User: The target is WD repeat-containing protein 5 from Venturia nashicola: MHFQTLLPAILFAQSSFAYFCCYQWKDENAFTSFHTYFSADGHGGKDTWNPFNGCTITINKQGNGCGQWTKTTTKACNADSPYVHIGVAPNSACTGRP
The starting minibinder is: HLSEREMRILLRIAREILQRQIRAIQKQLRDLRDEAKNVDKTPTHGYSKDDYRQNIKENIAVLQKQLAKAQAQLREVERMLA

Co-folded model of the target and the binder:
């Protein structure tokens, strides 16, 4: 690797090193699901996700990997039927990830 | 036109960035390995524990590739500083 390409790549790299976790909201009664991915970059913090109107899911990215993260939801996330799952899903379910 | 001194300053900064990145990736790998030990205790509504273990294995593989890249870049920076 040339010095001229190595040094700028290192000095200007702003993305954290991360892996991606597929997350789902799943409605037990309607066979409806929504999916998204979250970056797990090791810095913690919070993310939000709005799978549908009024439903806000806040992810607290603390713990031993994304399966251990905690979450809170707005009441709209249970509006017409309860969700059966908000959490990690098989990576294949998030086919449009970056 | 960079002097040798300026070049070495930039290389030392790059070394520190890479060292921080490597430590961060190594922490994430420890976290994922710990998660793998705790799969049975983690709620996985909607998919099996085997699928969960496979997700973790795939995520570890991604981080191992990132770690190898950062370590290779660090070795090159250290070679240039020698």
């Amino acid at each position: 690797m040339h010095f001229q390409t190595l040094l700028p790549a290192i000095l200007f790299a702003q993305s954290s090193f991360a892996y991606f976790c597929c997350y789902q909201w799943k409605d037990e009664n309607a066979f409806t699901s929504f999916h998204t991915y979250f970056s797990a970059d090791g810095h913690g913090g919070k993310d939000t996700w709005n799978p549908f109107n009024g439903c806000t899911i806040t992810i607290n990215k603390q713990g031993n990997g994304c399966g251990q993260w905690t979450k809170t939801t707005t009441k709209a996330c249970n509006a017409d039927s309860p969700y059966v799952h908000i959490g990690v899903a098989p990576n294949s379910a998030c086919t449009g990830r970056p | 036109h960079l002097s040798e001194r300026e070049m070495r300053i930039l290389l030392r900064i790059a070394r520190e960035i890479l060292q921080r990145q490597i430590r961060a990736i190594q922490k994430q790998l420890r976290d994922l390995r710990d998660e793998a030990k705790n799969v049975d205790k983690t709620p996985t509504h909607g998919y099996s524990k085997d699928d969960y273990r496979q997700n973790i294995k795939e995520n570890i593989a991604v981080l191992q590739k990132q770690l190898a890249k950062a370590q290779a870049q660090l070795r090159e920076v250290e070679r240039m500083l020698a």
Where do they meet?

Expert: The binder's two helices lie along the target's hydrophobic F3, L6, L7, I10, F17 and Y19. Their connecting loop and nearby residues reach target N64 to Q68 and H85 to N91. All structures and outcomes here are computed predictions, untested by experiment.

User: Could L11Y+L63I boost binding? L11 touches target F3, and L63 target Y19.

Expert: No, it is predicted to reduce binding, so the start remains the incumbent, our best design so far. The mutant has no reliable pose. Branching near the backbone may make isoleucine fit Y19 poorly, but neither substitution is isolated.

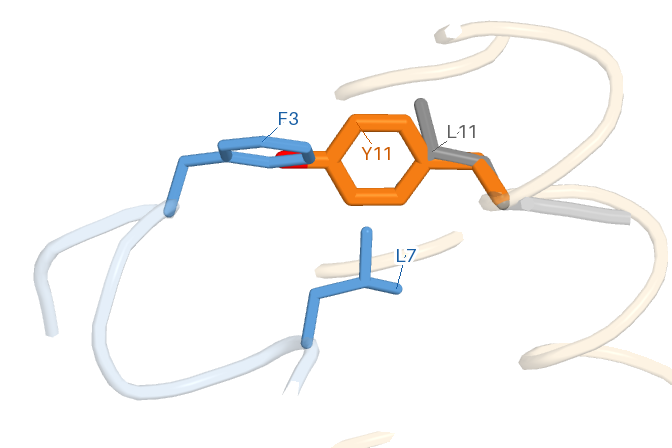
L11Y overlaid on the earlier pose near target F3 and L7, with the old side chain gray, the new orange and the target blue. Dashes in these pictures mark polar contacts in a single prediction; only those that persist from model to model count as bonds in the text.

User: Does L10M+Y47W weaken the binder? L10 meets target L7 and L11; loop residue Y47 covers target V88, A89 and P90.

Expert: Not weaker, just about equivalent in the prediction, so the incumbent stays. W47 covers the same patch, suggesting either ring serves. M10 keeps only target L7, while binder E35 gains a hydrogen bond to target C66's backbone.

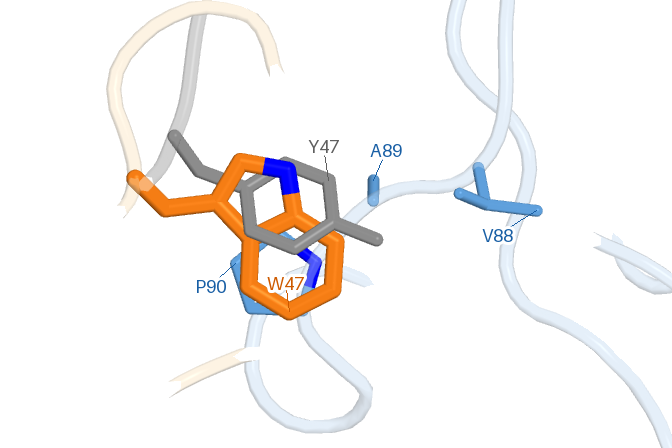
Y47W beside target V88, A89 and P90.

User: Is Q28V+N59M worth it? Q28 hydrogen-bonds to target A40's backbone and touches D41; N59 rests on target Y19.

Expert: Probably not; binding is predicted to fall, and the pose is uncertain. Valine's side chain cannot hydrogen-bond, which may matter.

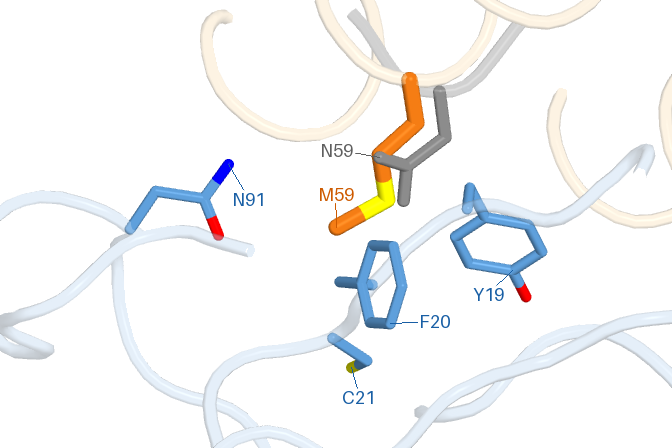
N59M near target Y19, F20 and N91.

User: What's the likely effect of D31A+Q66M? D31 touches target N64; Q66 meets target F17 and bonds to A18's backbone.

Expert: A loss in binding is expected, with no dependable placement. Both substitutions strip polar groups, and methionine presumably cannot replace the backbone bond.

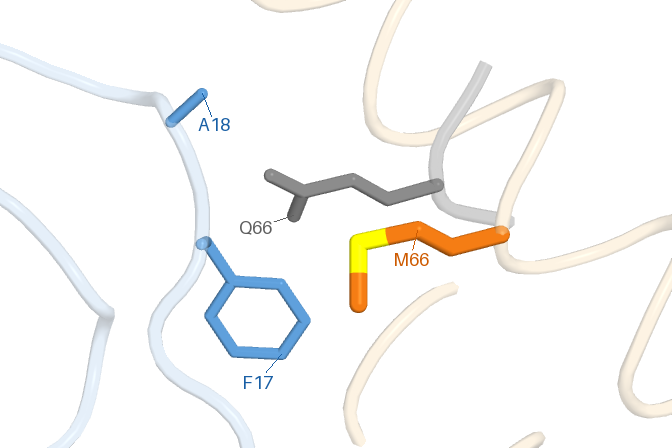
Q66M beside target F17 and A18.

User: Could D31M+N59D help, at those contacts with target N64 and Y19?

Expert: No, computed binding drops. Without a trustworthy pose, I can only suggest that methionine suits polar N64 poorly, or that Y19's neighborhood favors a small, neutral partner.

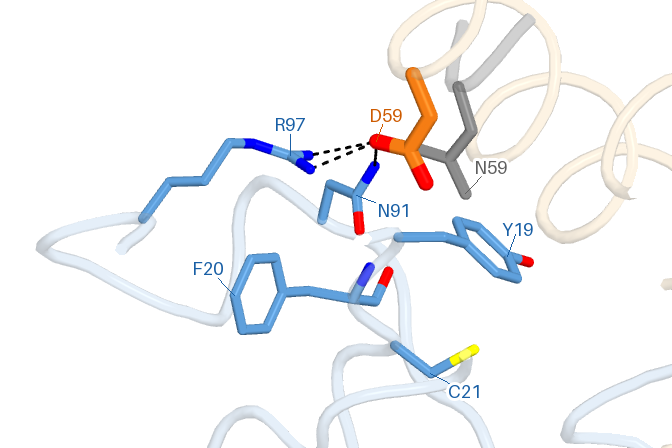
N59D near target Y19, N91 and R97.

User: Does Q21I+E35N weaken binding? Q21 touches target F17; E35 meets target G65 and bonds to G67's backbone.

Expert: Yes, predicted binding is weaker, and the placement is unresolved. The shorter asparagine may fall short of G67.

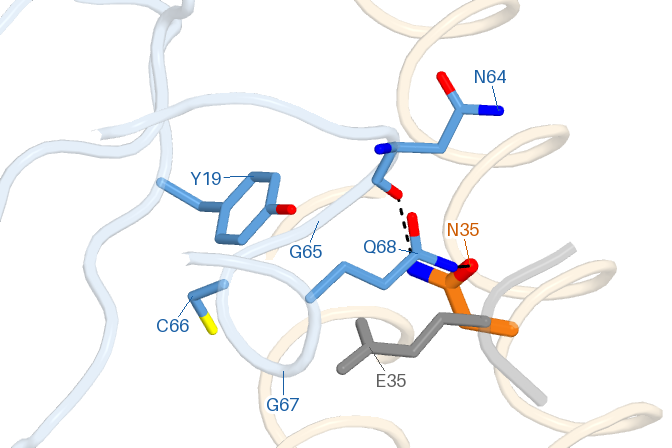
E35N beside target N64 through Q68.

User: I'm considering Q28W+Q73F. Q28 holds target A40's backbone, and Q73 lies on target L6 and I10. Worthwhile?

Expert: Probably not; modelled binding falls, and no clear pose emerges. Tryptophan, like valine, may be a poor replacement for a backbone-binding amide, though F73 could also be responsible.

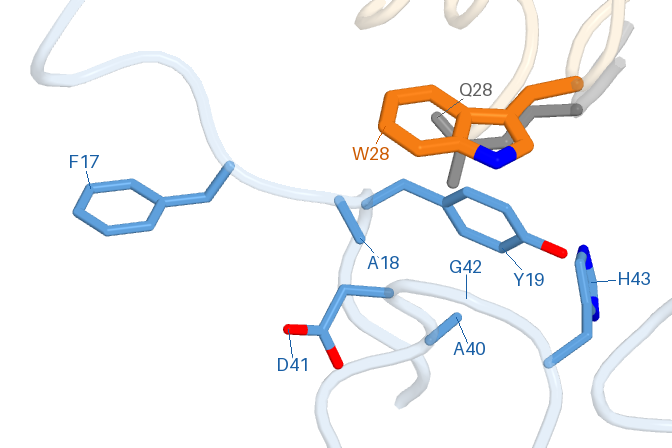
Q28W near target Y19, A40 and D41.

User: What should I expect from Q28N+N38L? Q28 meets target A40 and D41; N38, late in the first helix, has no persistent contact.

Expert: A predicted gain in binding, making this the incumbent. N28 bonds to the backbones of target A40 and G42 and touches Y19, while L38 settles against target Q68. Binder Q66 loses its bond to target A18. The shorter amide may fit better and leucine adds contact, but their shares are unknown.

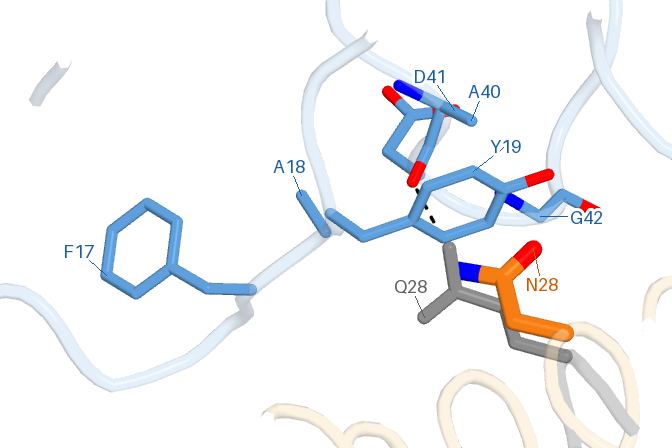
Q28N near target Y19, A40 and G42.

User: Could L11W+T42D strengthen that? L11 touches target F3, and loop residue T42 hydrogen-bonds to target Q68.

Expert: No, it is expected to weaken binding, and the pose is unreliable. Tryptophan may be too bulky, or aspartate may fail to replace threonine's hydroxyl.

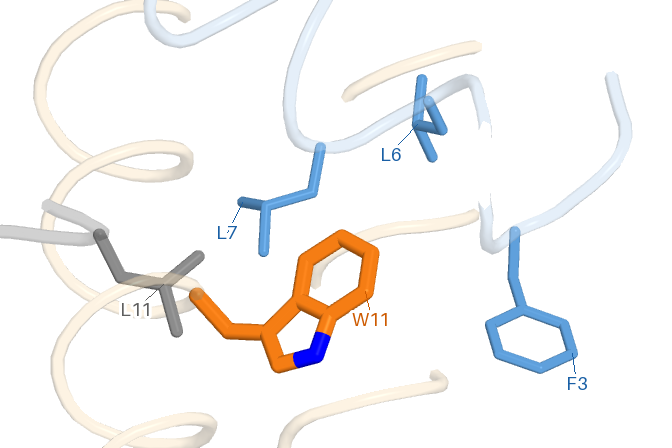
L11W near target F3, L6 and L7.

User: Is M7Q+E35D a weaker binder? M7 lies against target F3, and E35 reaches target G65 and G67.

Expert: Yes, far weaker by prediction, with no convincing pose. Aspartate keeps the charge but shares asparagine's short reach, hinting that length matters. Glutamine also puts a polar group against F3's ring.

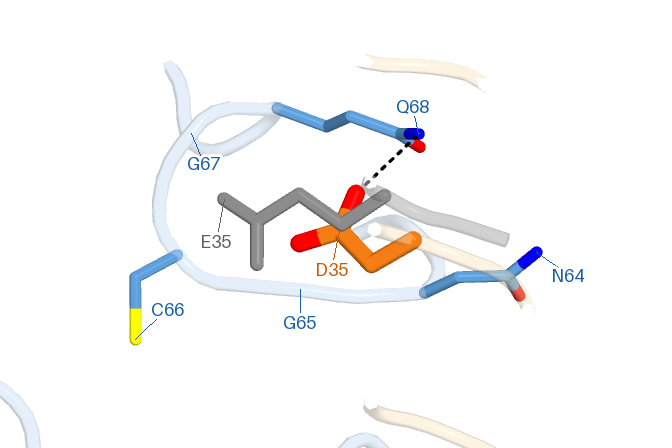
E35D beside target G65, C66 and G67.

User: Is L32F+E76R worth trying? L32 sits on target Y19, and E76 on target M1 and L6.

Expert: Probably not; binding is predicted to fall sharply. The pose is unsettled, so crowding at Y19 and the charge reversal both remain possible causes.

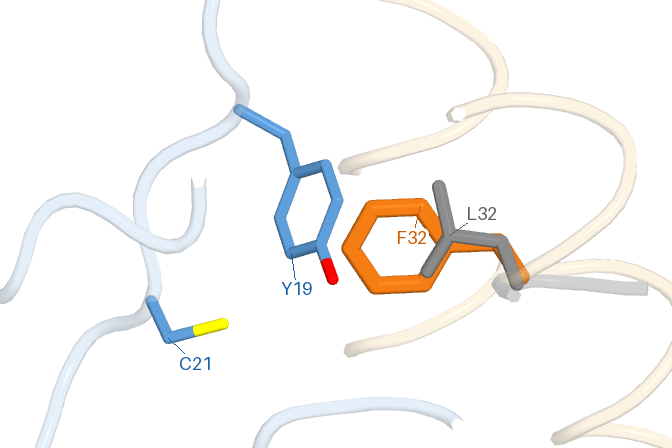
L32F beside target Y19 and C21.

User: What does L2V+D31Q do? L2 only grazes target F3; D31 touches target N64.

Expert: It brings a predicted loss in binding, without a credible pose. Alanine, methionine and glutamine at 31 all appear in mutants modelled as weaker, suggesting a preference for aspartate, though each has a companion substitution.

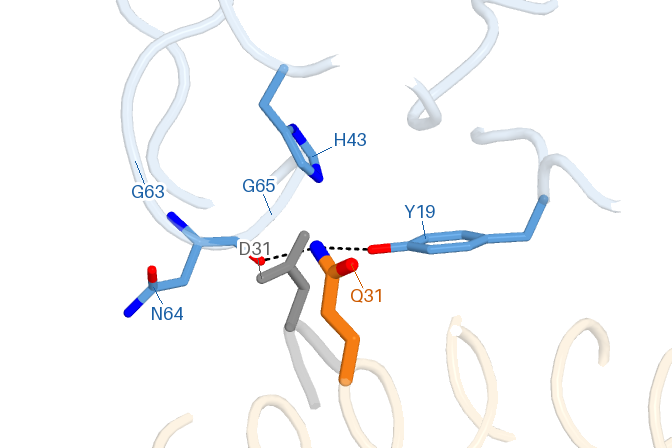
D31Q near target G63, N64 and G65.

User: Could Q21E+E58I improve binding? In the incumbent, Q21 lacks a stable contact, and E58 hydrogen-bonds to target N91.

Expert: Yes, it is predicted to boost binding and becomes the incumbent. E21 lies against target F17, while I58 makes no lasting contact. The bond to N91 appears dispensable, but these contacts do not fully explain the gain.

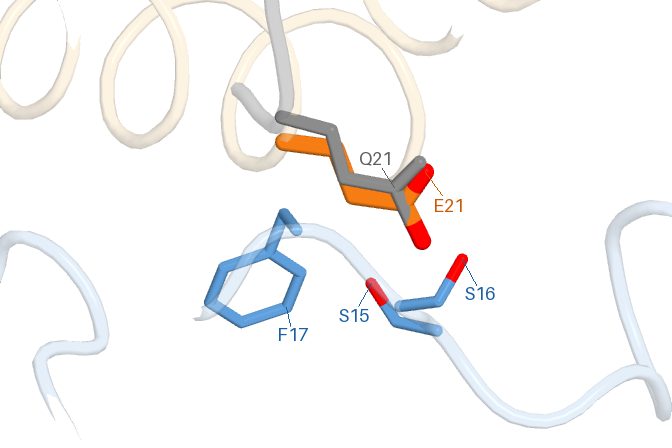
Q21E near target S15, S16 and F17.

User: Does L11Y+D34N weaken it? L11 now touches target L7, and D34 target N64.

Expert: Not weaker; predicted to be stronger, in fact, so both substitutions carry forward. Y11 contacts target F3 and L7 and hydrogen-bonds to F3's backbone, while N34 bonds to target N64. Binder R20 gains a bond to target H43, Q66 regains target A18, and E21 reaches target Q14. Binder I17 and Q73 release target I10 and L6, respectively.

The added hydrogen bonds plausibly help. L11Y also appears with L63I in a mutant predicted to be weaker, so its companion or the surrounding sequence probably matters.

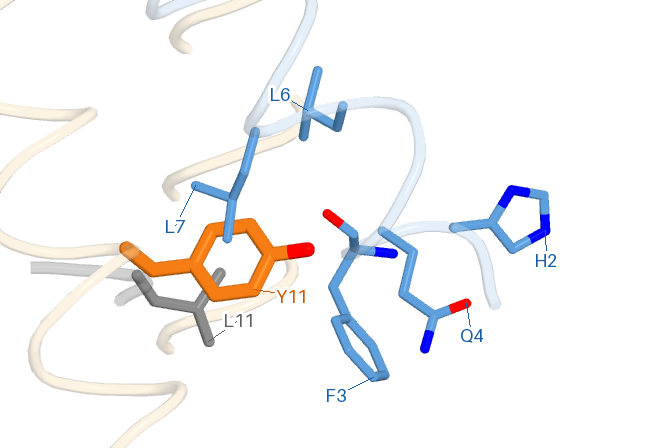
L11Y near target F3, L6 and L7.

User: Is L18F+E21Q worthwhile? L18 sits on target I10; E21 touches target Q14 and F17 and now bonds to H43.

Expert: Probably not; a steep fall in binding is predicted. F18 shifts to target A9, and Q21 loses the H43 bond, merely brushing target A9, F12, A13 and F17. Binder L10 and Y11 lose their hydrophobic contacts, despite new contacts elsewhere with target F3 and G42. The larger ring or the lost charge may displace the target's helix.

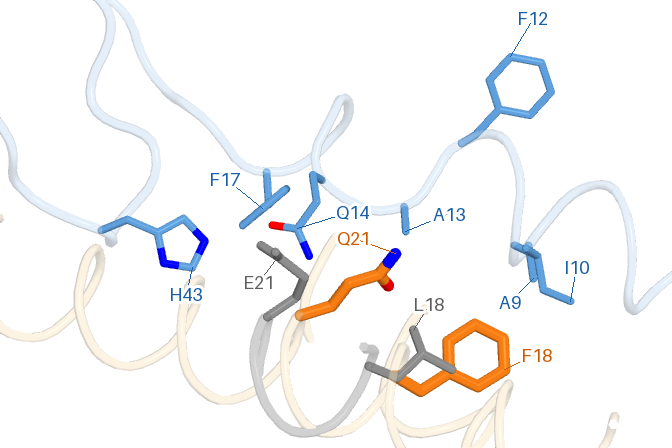
L18F+E21Q near target A9, I10, F17 and H43.

User: What's the likely effect of L38F+G46S? L38 rests on target Q68; loop residue G46 skims target P90.

Expert: A large loss in binding is expected, with the placement in doubt. Phenylalanine may crowd Q68, or the loop may need glycine's flexibility.

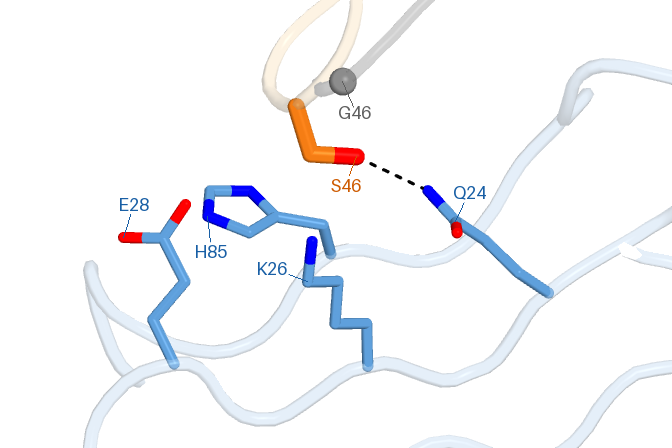
G46S near target Q24, K26 and H85.

User: Could L32I+L38P boost binding? These leucines touch target Y19 and Q68, respectively.

Expert: No, it is predicted to reduce binding greatly, leaving no reliable pose. Proline probably disrupts the helix, and isoleucine, like phenylalanine, may not match leucine's fit on Y19.

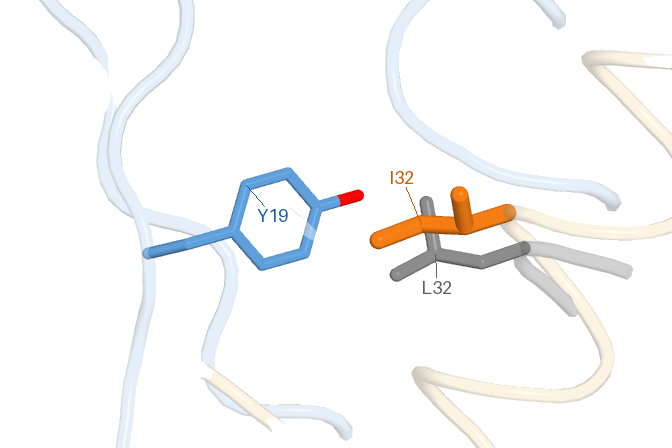
L32I beside target Y19.

User: Which design is best overall?

Expert: The one carrying L11Y+Q21E+Q28N+D34N+N38L+E58I. It is predicted to bind far better than the start, with a confidently modelled interface: HLSEREMRILYRIAREILQREIRAIQKNLRDLRNEAKLVDKTPTHGYSKDDYRQNIKINIAVLQKQLAKAQAQLREVERMLA

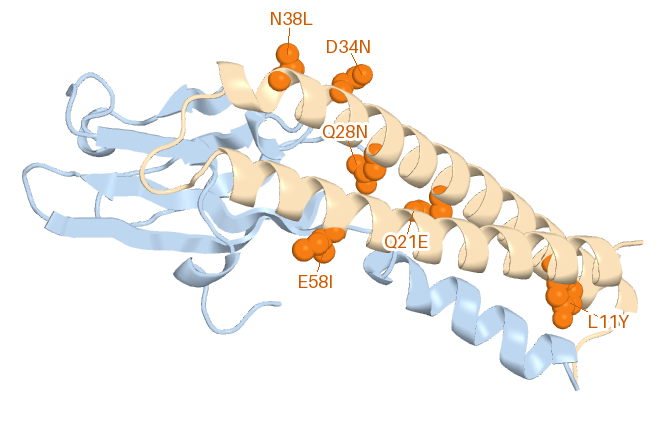
The final complex, target pale blue and binder pale orange, with changed side chains as orange spheres.

User: What does this target want from a binder?

Expert: The predictions favor hydrophobic cover for the target's first helix: binder M7, L10, Y11, A14 and L18 against target F3, L7 and I10, with Y11 also bonding to the backbone. Target F17 takes binder I25 and A70, target Y19 takes L32, L63 and the small amide N59, and target V88 to P90 accepts tyrosine or tryptophan at binder position 47.

Around these, they favor polar side chains of the right reach: binder R20 and E21 for target H43, N28 and Q66 for the backbone at target A40 and A18, and D31 and N34 for target N64. Binder E35 reaches target G67, while L38 and T42 meet target Q68.

They disfavor shortening binder E35, hydrophobic residues at 28, larger rings at 18, 32 or 38, proline at 38, and replacing D31 or N59. Because substitutions come in pairs, each individual preference remains an inference.